Q: The target is bacterial glyceraldehyde-3-phosphate dehydrogenase 1: MFSQRDPAAIPWRSAGVDVVIEATGLFTEKAKAMAHITHGGAKRVIISAPAKDDDITIVMGVNDAQYDPVRHQVVSNGSCTTNGLAPAAQVLHQTFGIEHGLMNTTHAYTNSQALHDQPEKDLRGARAAAVSIVPYSSGAAKAIGKVIPELDGRMTGYSLRVPVPVVSIVDLTVNLQREATAEDINAAFRAAAASGPLQGILGYSDQPLVSSDYRGDPRSSIIDGLSTLVIGGKMVKILAWYDNEWGFSNRLIDLALLMEKRGL

The starting binder is a nanobody: QVQLQESGGGLVQAGGSLRLSCAASGFTIRDYTMGWYRQAPGKEREFVAWIDNDDFTNYADSVKGRFTISRDNAKNTVYLQMNSLKPEDTAVYYCARFGIEGGRFYRYWGQGTQVTVSS

Where does it sit?

A: With each chain numbered sequentially, CDR2 and the framework lie along a target helix bearing Asp254, Leu257, Glu260 and Lys261, and CDR2 also reaches loops at Gly200 and Pro218. CDR3 pairs with the target strand from Val19 to Ile21. Every structure and binding effect here is computed, not measured.

Q: With this as the reference, what do N53V and R107K do?

A: The mutant is predicted to bind better and becomes the reference. In CDR2, Val53 keeps touching the target's Pro218 but gives up Trp246 and asparagine's hydrogen bond to Asn250. In CDR3, Lys107 preserves the salt bridge to the target's Glu260. These contacts don't explain the gain.

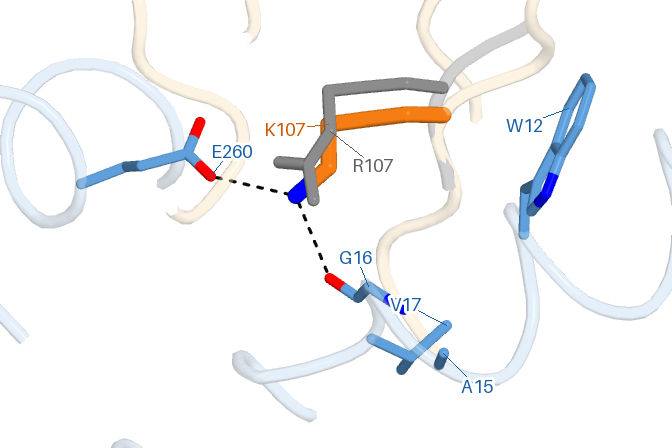
R107K near the target's Glu260, with the old side chain gray, the new one orange and target residues blue. Dashes in these pictures mark polar contacts in a single prediction; a bond that most other predictions lack is treated as absent in the text.

Q: What about adding D54A and R104V?

A: Predicted affinity is far higher, and both carry forward. The pose shifts: Ala54 keeps the target's Gly200 and Pro218 but leaves Arg219, while Val104 trades the target's Val20 for Trp12, retaining Val17. Compact, uncharged side chains may suit these largely nonpolar patches, though neither mutation is tested alone.

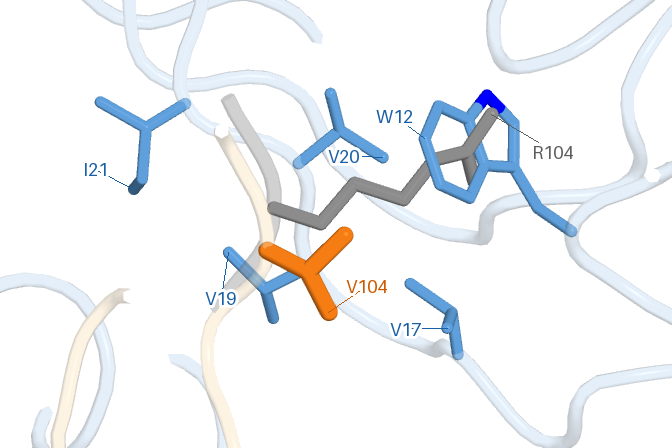
R104V beside the target's Trp12, Val17 and Val20.

Q: And V53I with A54V?

A: Predicted binding is much weaker. Ile53 loses the target's Asn250, Val54 loses its Gly200, and the binder's Asp52 no longer pairs with the target's Arg251. This CDR2 turn may have little room for extra bulk.

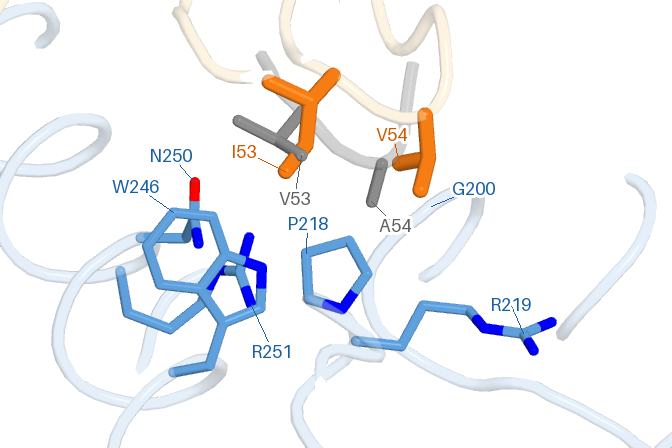
V53I and A54V near the target's Gly200, Pro218 and Trp246.

Q: How do I29F, F56V and F105L fare?

A: They are expected to reduce affinity. Leu105 keeps the target's Ala256 but loses Leu257, Glu260 and the backbone hydrogen bond to Val19, suggesting the ring helps link strand and helix. Val56 exchanges the target's Met60, Ile201 and Asp254 for Gln199. Position 29, in CDR1, makes no lasting contact either way.

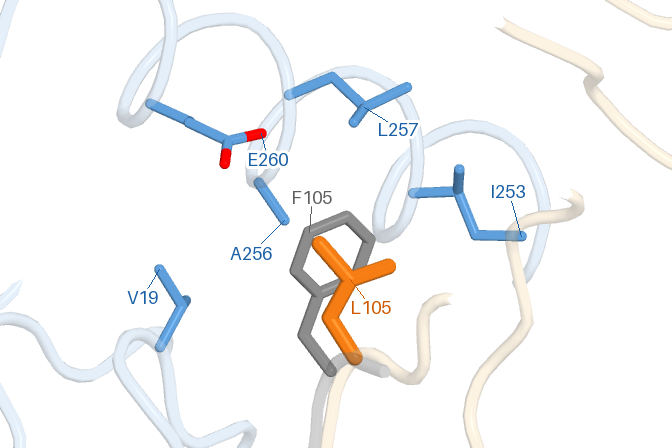
F105L among the target's Val19, Ala256 and Leu257.

Q: What happens with D31L, V53F and I100M?

A: This mutant is predicted to bind far worse and cannot be placed reliably. In the reference, Asp31 grazes the target's Trp246, Val53 meets its Pro218, Trp246 and Asn250, and Ile100 nestles against its Ile21, Leu252 and Ile253. Crowding at 53 is one possible cause.

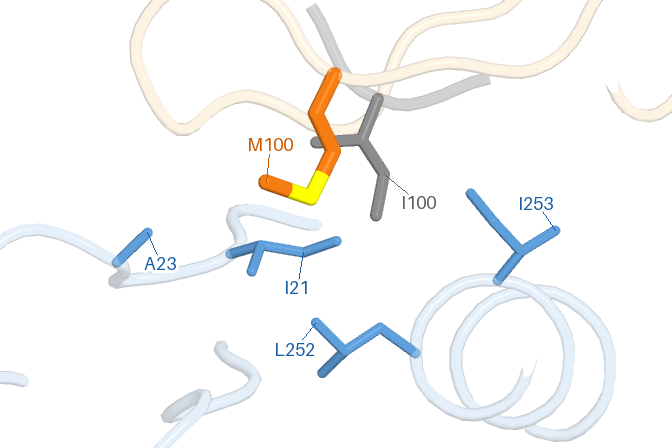
I100M with the target's Ile21, Leu252 and Ile253.

Q: And F56H with I100T?

A: Predicted affinity is lower. His56 loses phenylalanine's packing and only brushes the target's Gln199 and Gly200. Thr100 retains the target's Ile21 and Ile253 but not Leu252, so a smaller, polar residue probably fills this hydrophobic patch less well.

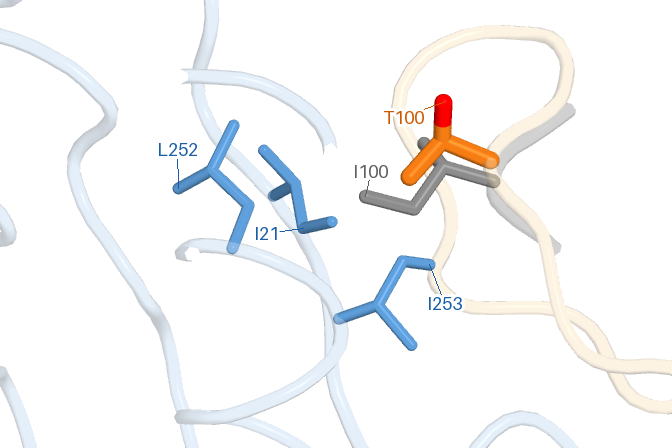
I100T against the target's Ile21, Leu252 and Ile253.

Q: What do D52N, F56V and F98I do?

A: They are predicted to strengthen binding greatly, giving a new reference. Asn52 sacrifices the salt bridge to the target's Arg251 but removes a negative charge beside its Asp254, plausibly relieving repulsion. Ile98 rests on the target's Leu257, as phenylalanine does, and Val56 merely skims its Gln199 and Gly200. F56V also appears in a mutant with weaker predicted binding, and no single mutation can take the credit.

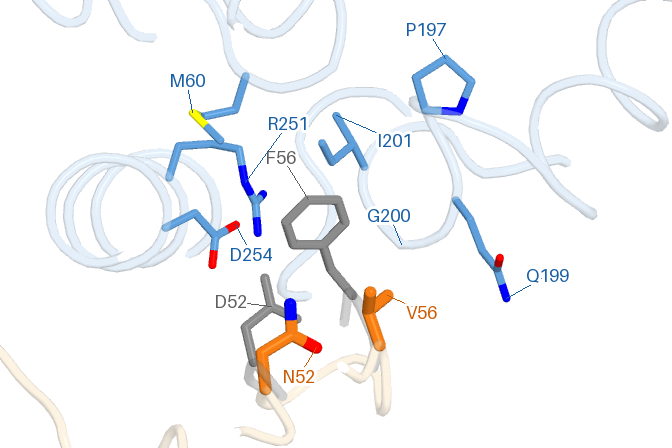
F56V and D52N near the target's Gly200, Arg251 and Asp254.

Q: From there, what about G102A and V104F?

A: Predicted binding is weaker. Ala102 grazes the target's Phe2, where glycine also grazes Met1, and Phe104 meets the target's Trp12 and Val17 just as valine does. Such similar contacts leave the cause unclear.

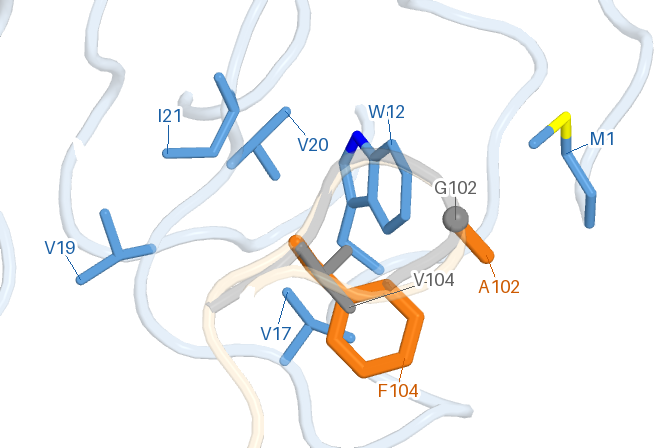
V104F and G102A near the target's Met1, Trp12 and Val17.

Q: And I100W with V104M?

A: The pair is predicted to weaken binding. Trp100 keeps isoleucine's partners and adds the target's Val19, Val20, Ile46 and Ala256, while Met104 keeps valine's. However, framework residues Tyr37 and Phe47 lose the target's Glu260 and Lys261, respectively. The large ring may gain local contact at the framework's expense.

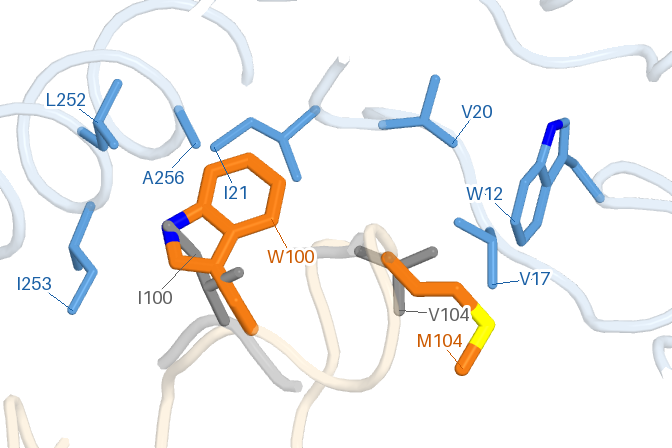
I100W and V104M with the target's Trp12, Ile21 and Ile253.

Q: How about I98L and G102T?

A: The mutant is predicted to bind worse. Leu98 still touches the target's Leu257, and Thr102 settles against its Met1, but the binder's Phe105 leaves the target's Glu260. CDR3 may be seated less comfortably.

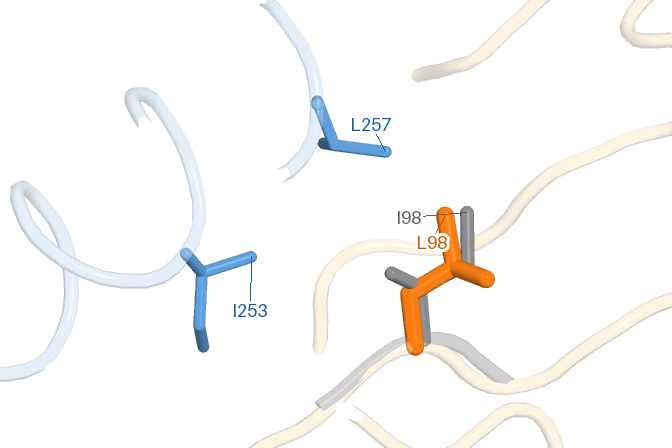
I98L beside the target's Ile253 and Leu257.

Q: What follows from T33L and V104K?

A: Predicted affinity is far lower. In CDR1, Leu33 presses on the target's Leu257, which threonine only skims. Lys104 keeps the target's Trp12 and Val17 but brings a charge to this nonpolar surface, probably at a cost. The binder's Phe47 and Ala54 also lose the target's Lys261 and Gly200, respectively.

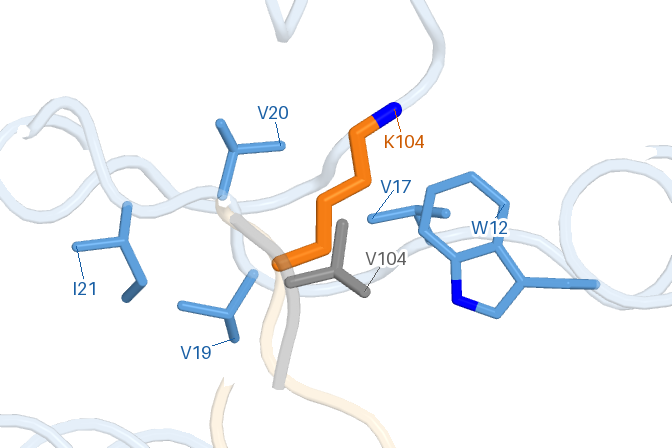
V104K beside the target's Trp12 and Val17.

Q: And N52M with G99E?

A: These are expected to reduce affinity sharply, and no dependable pose emerges. In the reference, Asn52 lightly touches the target's Asp254, and Gly99 its Ile253. Longer side chains may not fit against the helix, but that is conjecture.

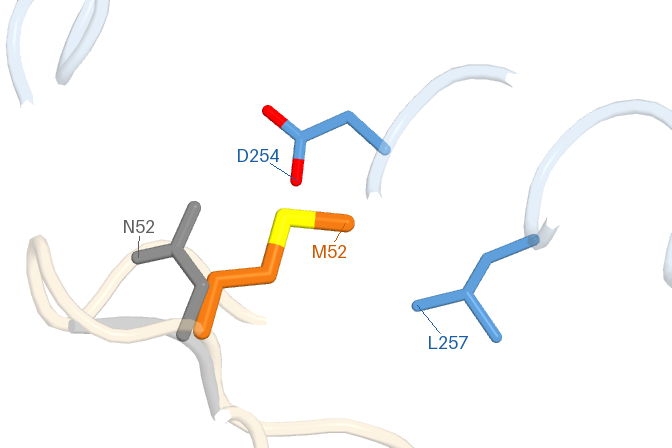
N52M with the target's Asp254 and Leu257.

Q: What about N58G and G103P?

A: Predicted binding is weaker. Gly58 lacks the side chain that hydrogen bonds to the target's Lys261, a plausible cost. Pro103 keeps the backbone bond to the target's Ile21 and adds contact with its Trp12, while the binder's Phe105 loses the target's Glu260.

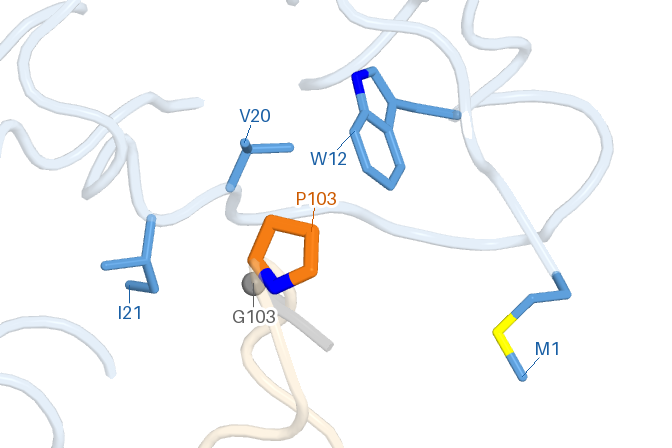
G103P near the target's Trp12 and Ile21.

Q: How do N52F and V104E fare?

A: This mutant is predicted to bind much worse. Phe52 lies against the target's Asp254 and Leu257, but Glu104 leaves its Trp12 and Val17. The pose moves, and CDR3 loses both backbone hydrogen bonds to the target strand. Charge at 104 again looks unsuitable, although bulk at 52 could contribute.

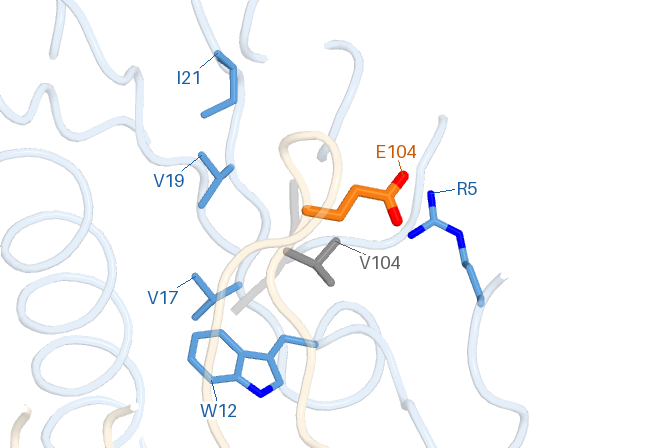
V104E with the target's Trp12, Val17 and Val19.

Q: And I100S, G103I and F105M?

A: Predicted affinity is much lower. In a shifted pose, Ser100 only grazes the target's Ile253, while Ile103 and Met105 lose the backbone bonds to its Ile21 and Val19. Met105 rests on the target's Ile253 and Ala256. Hydrophobic packing and strand pairing seem to suffer together.

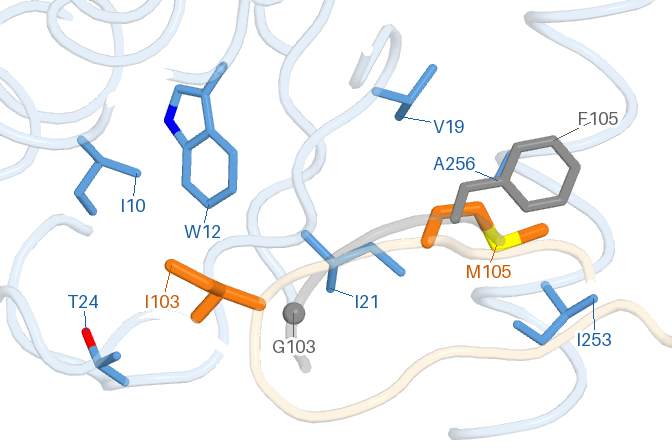
F105M and G103I near the target's Val19, Ile21 and Ala256.

Q: What do V56L, G103D and F105S do?

A: They are predicted to weaken binding severely, leaving no trustworthy placement. Val56 has little contact to lose, whereas Gly103 and Phe105 pair with the target strand. Adding a charge and removing a ring probably suit that hydrophobic region poorly.

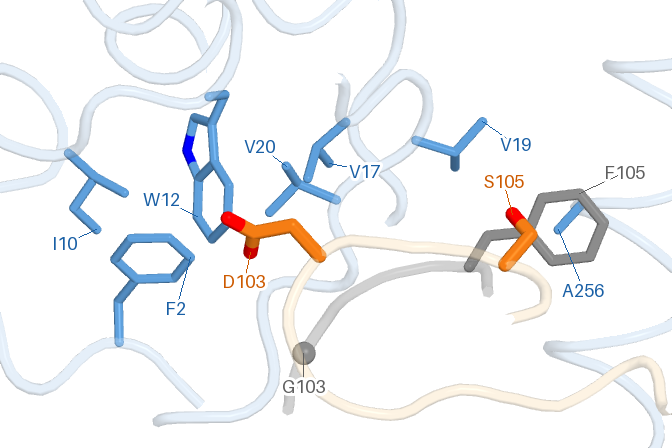
F105S and G103D, overlaid on the reference pose, near the target's Trp12, Val19 and Ala256.

Q: And W50M, N58S and G103I?

A: Predicted binding is far weaker. Yet Met50 still meets the target's Leu257, Ser58 still bonds to its Lys261, and Ile103 keeps the bond to its Ile21 while adding Trp12 and Val20. The binder's Phe105 loses the target's Glu260, but that hardly explains so large a drop.

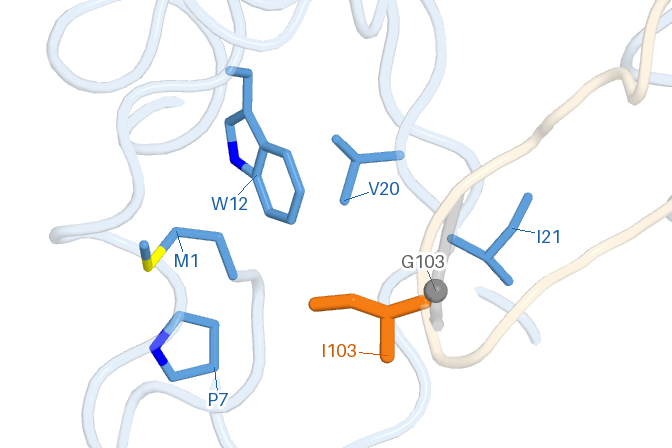
G103I beside the target's Trp12, Val20 and Ile21.

Q: Which design comes out best overall?

A: The one carrying D52N, N53V, D54A, F56V, F98I, R104V and R107K, which is predicted to bind far better than the start, with a confidently modelled interface: QVQLQESGGGLVQAGGSLRLSCAASGFTIRDYTMGWYRQAPGKEREFVAWINVADVTNYADSVKGRFTISRDNAKNTVYLQMNSLKPEDTAVYYCARIGIEGGVFYKYWGQGTQVTVSS

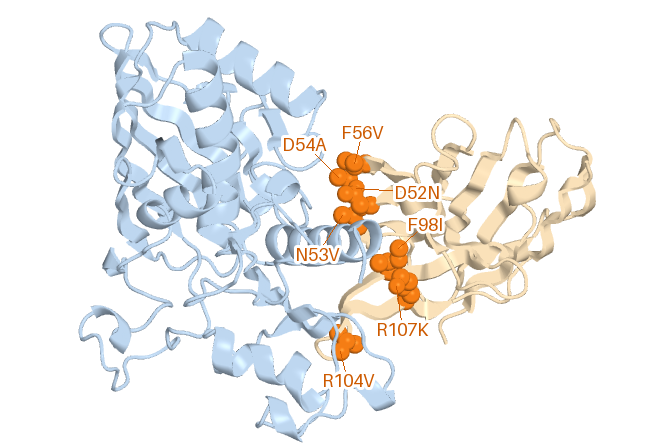
The final complex, with the target pale blue, the binder pale orange and side chains that differ from the start as orange spheres.

Q: What does this target want from a binder?

A: The predictions favor a CDR3 that pairs with the target strand through Gly103 and Phe105 and covers the neighboring nonpolar surface. That means isoleucine at 100 between strand and helix, valine at 104 on the target's Trp12 and Val17, and a ring at 105 reaching its Ala256 and Leu257.

Along the helix, the binder's Trp50 and Ile98 cover the target's Leu257, Tyr37 and Lys107 give polar partners to its Glu260, and Phe47, Asn58 and the Tyr59 backbone hold its Lys261. CDR2 does best with neutral asparagine at 52 and small side chains at 53 and 54.

The predictions disfavor extra bulk at binder positions 52 to 54, charged or larger residues at 104, and replacing Ile100, Gly103 or Phe105. Since every mutant combines mutations, each of these preferences remains an inference.